The target is a bacterial dTDP-4-dehydrorhamnose 3,5-epimerase.

Target sequence: MSKVLDQIKFIKQPIINVEGGNVFRIMKKSDFEEFNFKEAYFSSIDFNFIKGWKMQLKMSSNICVPTGNVKFTFVSEDFKKHKTFLIGEDNYGIITIPPKVWYSFKGISEKTSLILNIANSEHNVNDIKKINLDEFPLKITL

Starting binder sequence: NQAEVYLLELRTLAKANEKLGKDAEAEKYNAISKRLEEVIEKEGLEDADDEKVSKAVDEVVKEFQ

Modelled complex:
């Protein structure tokens, strides 16, 4: 049985209301002392678009969605278990994702959603497995 | 729990379609959300394992196809 899905953690983070524009807290070093930062980048996804399936072989990620809302679906390496998270303006926080988990994600806000990934490795195409959406062994509604 | 995640998704999709002026789709997602709420309570899904919840959601969604 895979325990990797139990390592996926969502930590709610505050949005601090301030006149003229809110502050979206992300992460503090003191809360992530064992995390060895290497690279951060934004990606985006439009309404009703689905991206995946992908698996990072080495990268751990801390992800938030400061604009829009995104549904993340995670599947164990053996395709037997899955978990779903909704992250964005309507449920703001950081999701911690270990390596060796299949993931897909869907934009569920009318506007383009912005996704921040803070990672402990640099992007490397040789460390990524992919399976087309229609070829994925576990049939789940995305 | 996972049941609440699926409810939040459906409500978010309803709001998104409403903002896009797609009223029929918004009403559909609201109807699915209401039906799923009934199923969650009837079958006690707030404490069910993830796969049982996912299957129940799939069955509710099929009612509206």
């Amino acid at each position: 049985m895979s325990k990797v899905l139990d390592q996926i953690k969502f930590i709610k983070q505050p949005i601090i209301n301030v006149e003229g524009g809110n502050v979206f807290r992300i992460m503090k070093k003191s809360d992530f002392e064992e995390f060895n930062f290497k690279e951060a980048y934004f990606s985006s996804i439009d309404f009703n678009f689905i991206k995946g399936w992908k698996m990072q072989l080495k990268m751990s990620s801390n992800i938030c969605v400061p604009t829009g809302n995104v549904k993340f679906t995670f599947v164990s390496e053996d395709f037997k278990k899955h978990k779903t998270f909704l992250i964005g303006e309507d449920n703001y926080g950081i999701i911690t994702i270990p390596p060796k988990v299949w993931y897909s994600f869907k934009g569920i806000s009318e506007k383009t959603s912005l996704i921040l990934n803070i990672a402990n490795s640099e992007h490397n195409v040789n460390d990524i497995k992919k399976i087309n959406l229609d070829e994925f062994p576990l049939k789940i509604t995305l | 729990n996972q049941a609440e995640v699926y409810l939040l998704e459906l409500r978010t999709l309803a709001k998104a379609n409403e903002k896009l002026g797609k009223d029929a789709e918004a009403e559909k997602y609201n109807a699915i959300s209401k039906r799923l709420e009934e199923v969650i309570e009837k079958e006690g899904l707030e404490d069910a394992d993830d796969e049982k919840v996912s299957k129940a959601v799939d069955e509710v969604v099929k009612e509206f196809q």

All structures and effects on binding described here were computed with a model, and none was measured.

## Mutant 1

The first mutant was E9->W/A16->S/N17->E. On the binder's first helix, E9 formed a salt bridge with the target's K71, A16 sat against target F47, S109 and E110, and N17 grazed F47. Per the model, these swaps probably impaired recognition severely. No reliable placement emerged, so there were no new contacts to inspect. Tryptophan cannot supply a charge partner for lysine, which may have contributed.

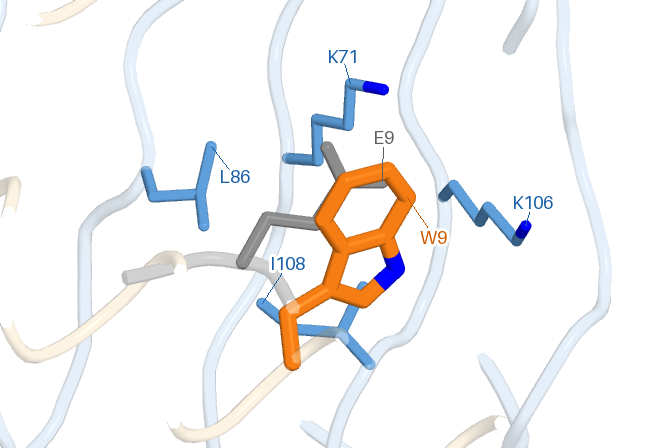
E9->W beside target K71, L86, K106 and I108, with the old side chain gray, the new one orange and target residues blue. The close-ups each come from a single predicted structure, whose polar contacts are dashed; the text counts only contacts that most of the models share.

## Mutant 2

E9->Q/T12->G changed the partner of target K71 along with T12, which lay against target N69 and I108. The predicted verdict was strongly destabilizing for binding. The model could not settle on a complex. Glutamine keeps roughly the shape of glutamate without its charge, while glycine gives up side-chain packing and weakens helices, so either could have been responsible.

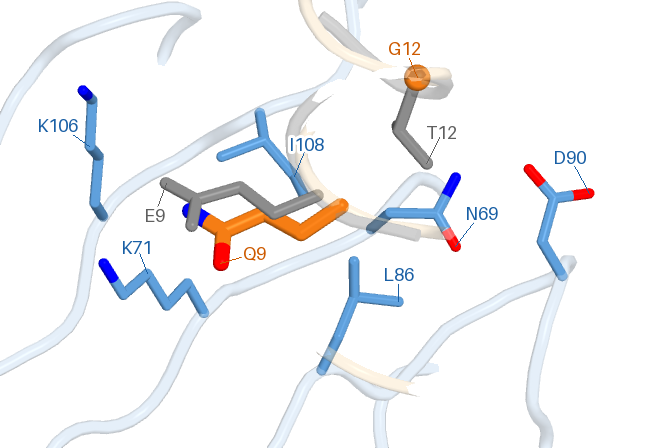
E9->Q/T12->G near target N69, K71, L86, D90 and I108.

## Mutant 3

Q2->W/E9->I/T12->Y revisited those two positions and added Q2, which touched target K83 and T84 and hydrogen-bonded to the T84 backbone. With these swaps, the predicted association deteriorated sharply. The binder's position was again uncertain. The salt bridge could no longer form, and the new aromatic rings may also have been hard to accommodate.

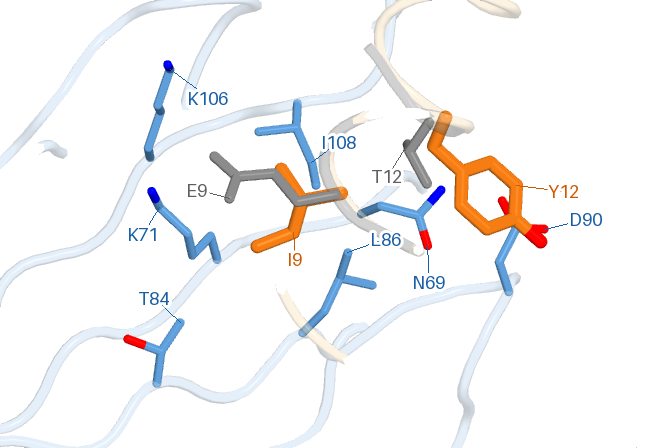
E9->I/T12->Y laid onto the earlier design's pose, near target N69, K71, L86 and I108.

## Mutant 4

In Q2->H/E9->Q/L20->I, Q2 had bonded to target T84, E9 had paired with K71, and L20 had rested on target F47 and E110. According to the model, recognition probably suffered badly. No dependable docking was found. Loss of the E9 charge was the common thread so far, though it always came with other swaps.

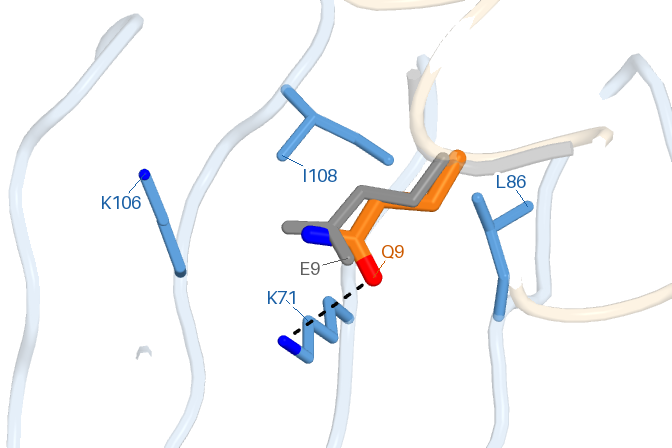
E9->Q near target K71, L86, K106 and I108.

## Mutant 5

Next came V5->I/T12->I/K15->R, all on the first helix. V5 lay against target T84 and F85, T12 against N69 and I108, and K15 only brushed D90. The computed verdict was stabilizing for binding, and this became the working design.

I12 kept the old partners and also reached target L86 and D90, R15 formed a salt bridge with D90, and I5 retained only T84. Binder Q2 lost its packing and E51 its hydrogen bond to the target's H82 backbone. Better nonpolar coverage between L86 and I108 and the new charge pair plausibly outweighed those losses, but their shares could not be separated.

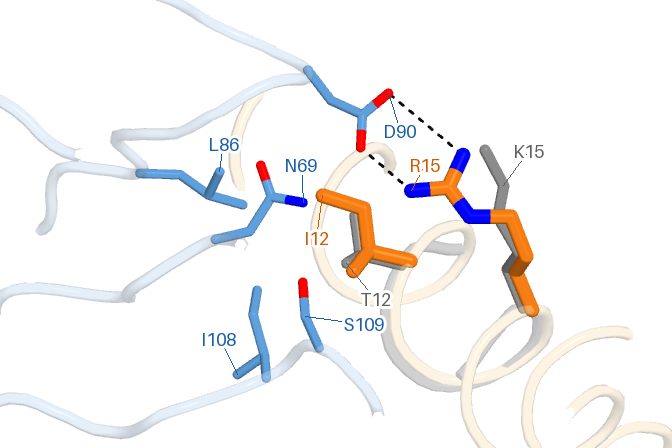
T12->I/K15->R near target N69, L86, D90, I108 and S109.

## Mutant 6

I5->Y/L20->E replaced the residue resting on target T84 and the leucine covering F47 and E110. With this pair, the modelled association weakened. Y5 lay against target F85 and L86 instead, while E20 left F47 and hardly reached E110. Binder E9 gained some packing, but A16 lost target S109. Uncovering F47 and placing an acid near E110 seemed a likely cost.

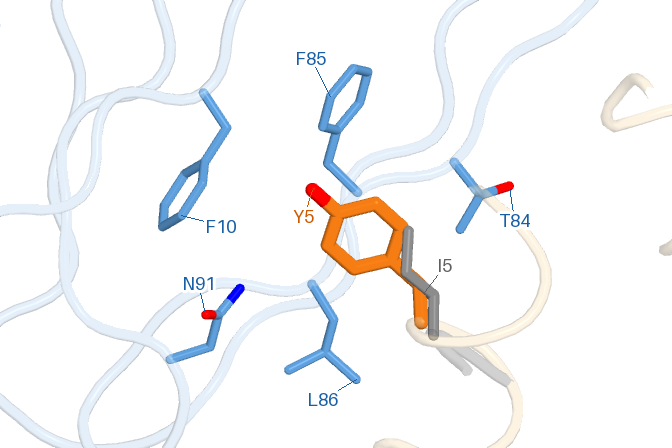
I5->Y near target T84, F85, L86 and N91.

## Mutant 7

L8->D/A16->K/E51->V involved L8, which leaned on target L86, A16, tucked against F47, S109 and E110, and third-helix E51, which skimmed K80, K81 and H82. Per the model, recognition was probably greatly impaired. The complex could not be placed with confidence. Aspartate is a poor partner for leucine, and lysine may have been too long for the space alanine occupied.

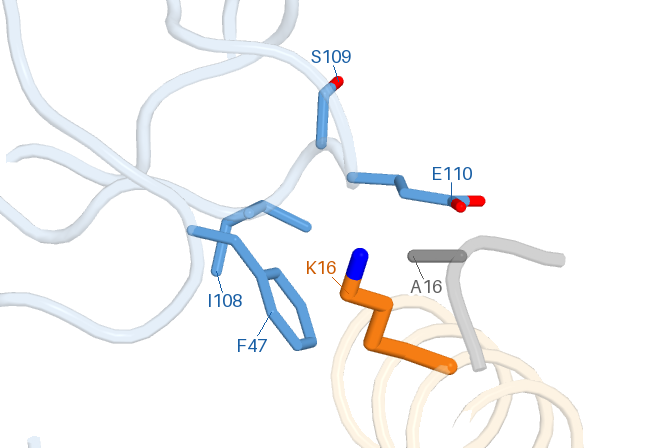
A16->K near target F47, I108, S109 and E110.

## Mutant 8

In Q2->K/I5->L/L8->D, Q2 had been grazing target K83 and T84, I5 lay on T84, and L8 on L86. The prediction was heavily destabilizing for binding. L5 spread across T84, F85 and L86, but K2 only brushed T84 and D8 nearly lost L86. The hydrogen bonds from binder Y6 to target T84 and binder S54 to target H82 disappeared. The extra packing at position 5 apparently could not offset these losses.

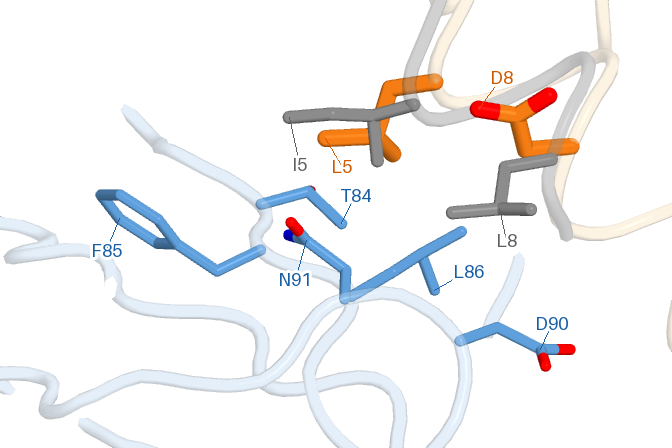
I5->L/L8->D near target T84, F85, L86 and D90.

## Mutant 9

L20->P/E51->Q altered the leucine on target F47 and E110 and the glutamate loosely facing K80, K81 and H82. With these swaps, the predicted association declined. Q51 nestled against K81 and H82 and hydrogen-bonded to the latter. P20, however, made no lasting contact, and binder A16 lost target S109, although L13 picked up F47. Proline probably disturbed this end of the helix as well as removing the leucine's packing.

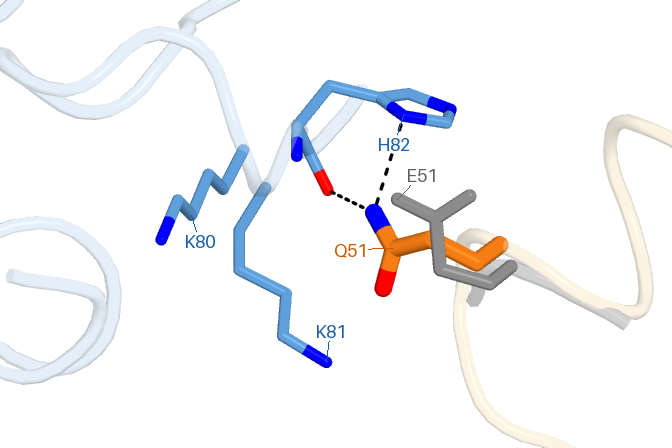
E51->Q near target K80, K81 and H82.

## Mutant 10

L13->I/R15->I/E51->R changed L13, which touched target I108, R15, which paired with D90, and the lightly engaged E51. The model indicated that recognition was probably impaired. I13 still met I108, but I15 had no stable partner and R51 merely grazed target H82. Binder D50 gained a hydrogen bond to H82, while I5 came off target T84. The missing D90 salt bridge was the most evident candidate.

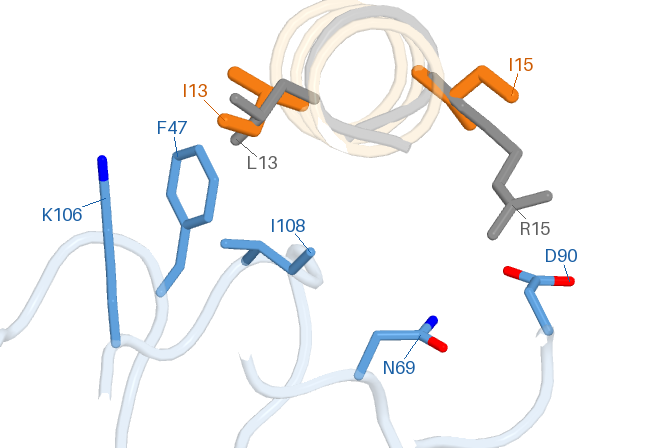
L13->I/R15->I near target F47, N69, D90 and I108.

## Mutant 11

N1->S/L10->F/V61->I changed residues in the binder's opening loop, first helix and third helix, none in steady contact with the target. The computed verdict was stabilizing for binding, and the mutant became the working design. S1 and F10 stayed clear of the target, I61 just reached its T141, and binder E51 regained the bond to the target's H82 backbone. These small changes hardly explained the gain, though better packing within the binder was possible.

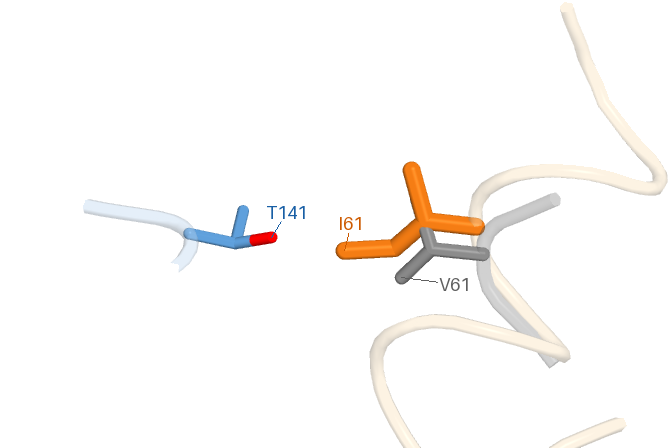
V61->I beside target T141.

## Mutant 12

Before Q2->L/I12->W/D50->Q, Q2 hydrogen-bonded to the target's T84 backbone, I12 sat among N69, L86, D90 and I108, and D50 lay against K83. With these swaps, the modelled association deteriorated. W12 kept the same neighbors, while L2 and Q50 both met target H82, Q50 bonding to its backbone. Binder Y6 left target T84 for the T141 backbone, and E51 lost its bond to the H82 backbone. Losing the T84 hydrogen bonds may have been the cost.

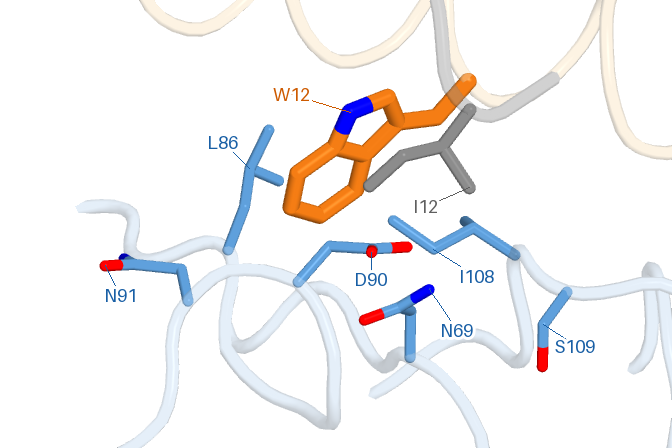
I12->W near target N69, L86, D90 and I108.

## Mutant 13

I5->V/L8->V/E9->Q changed I5 on target T84, L8 on L86 and D90, and E9 opposite K71. Per the model, recognition probably fell steeply. V5 touched T84 and F85, V8 kept only L86, and Q9 held K71 through a hydrogen bond in place of the salt bridge. Binder Y6 also let go of target T84. A neutral amide was perhaps an inadequate substitute for the acid, though the shorter residue at position 8 was also suspect.

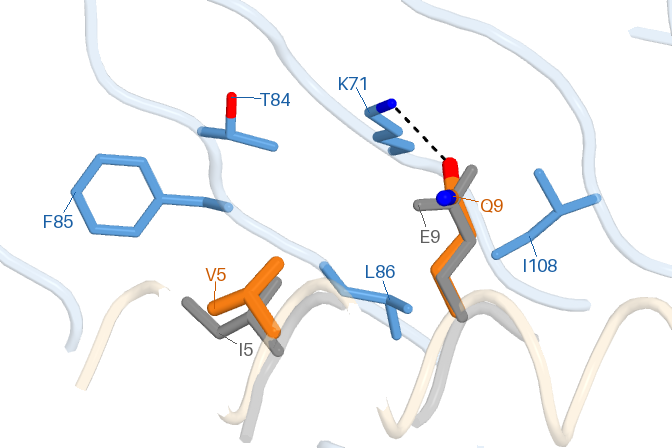
I5->V/E9->Q near target K71, T84, F85 and L86.

## Mutant 14

I5->V/I12->V/K19->R replaced I5 on target T84, I12 among N69, L86, D90 and I108, and K19, which formed a salt bridge with E110. The predicted verdict was about neutral for binding, and the working design stayed. R19 preserved the bridge, V5 added F85, and V12 lost only L86. Binder Y6 and D50 shed some packing. Valine appeared adequate at both sites, which pointed toward positions 8 and 9 in the previous mutant.

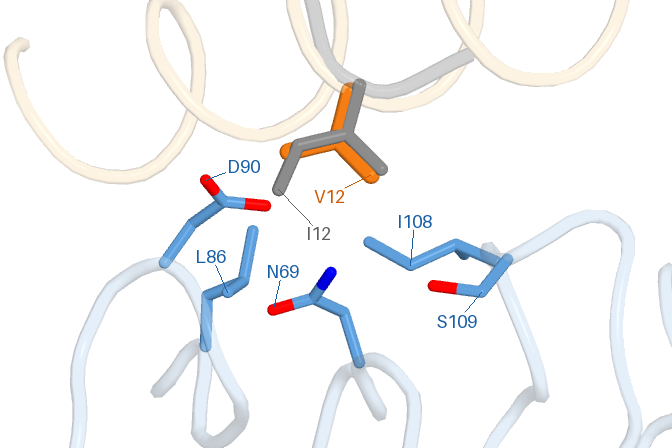
I12->V near target N69, L86, D90 and I108.

## Mutant 15

In L8->G/N17->W/D50->H, L8 had covered target L86 and D90, N17 had brushed F47, and D50 had touched K83. With these swaps, the predicted association worsened greatly. Binder W17 and L13 now lay against F47, and H50 kept K83, but G8 scarcely reached L86. Since E9 was intact, this strengthened the inference that the leucine at position 8 mattered in its own right.

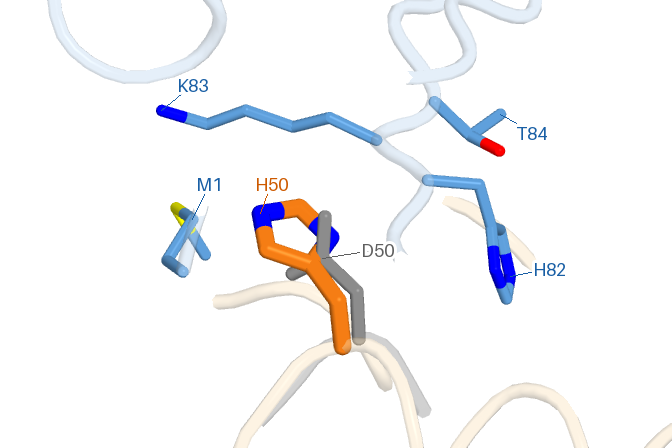
D50->H near target H82, K83 and T84.

## Mutant 16

E18->K/S33->H changed residues on the first and second helices that had no persistent target contact. Per the model, the pair probably enhanced recognition, and it was carried forward. Neither new side chain engaged the target steadily, so contacts did not explain the gain.

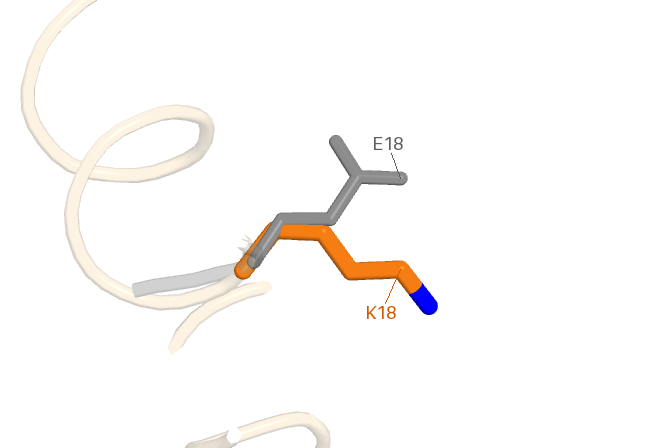
E18->K, with no target residue close enough to be drawn.

## What the target wants

The best design was mutant 16, which combined V5->I/T12->I/K15->R, N1->S/L10->F/V61->I and E18->K/S33->H. It was predicted to bind far better than the start, with a confidently modelled interface.

Final binder sequence: SQAEIYLLEFRILARANKKLGKDAEAEKYNAIHKRLEEVIEKEGLEDADDEKVSKAVDEVIKEFQ

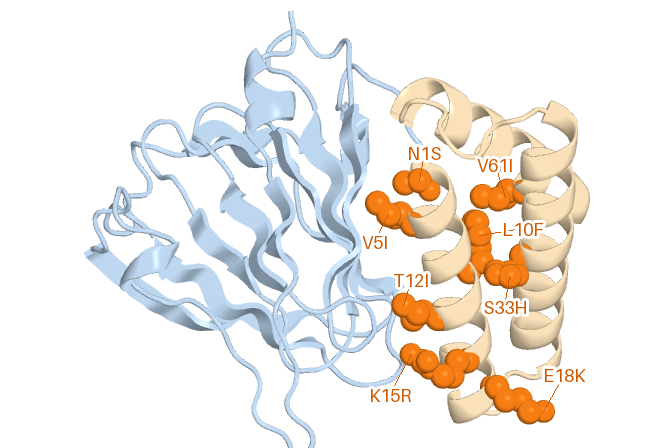
The final complex, with the target pale blue, the binder pale orange and side chains that differ from the start as orange spheres.

The predictions favor a binder whose first helix carries the interface, with glutamate at 9 opposite target K71 and leucine at 8 over target L86. Every mutant altering either fared far worse, although neither was changed alone. They also favor isoleucine or valine at binder positions 5 and 12, arginine at 15 for target D90, and lysine or arginine at 19 for target E110. Binder L13 suits target I108, and a small A16 with L20 suits the patch around target F47. Supporting hydrogen bonds run from binder Q2 and Y6 to target T84, from S54 to target H82, and from D58 to target T141.

The predictions argue against removing the charge at binder positions 9 or 15, shrinking or charging position 8, and putting an acid or proline at 20. Aromatic rings at 5 and 12 appeared only in mutants that lost ground, and new contacts at target H82 or F47 did not make up for losses elsewhere.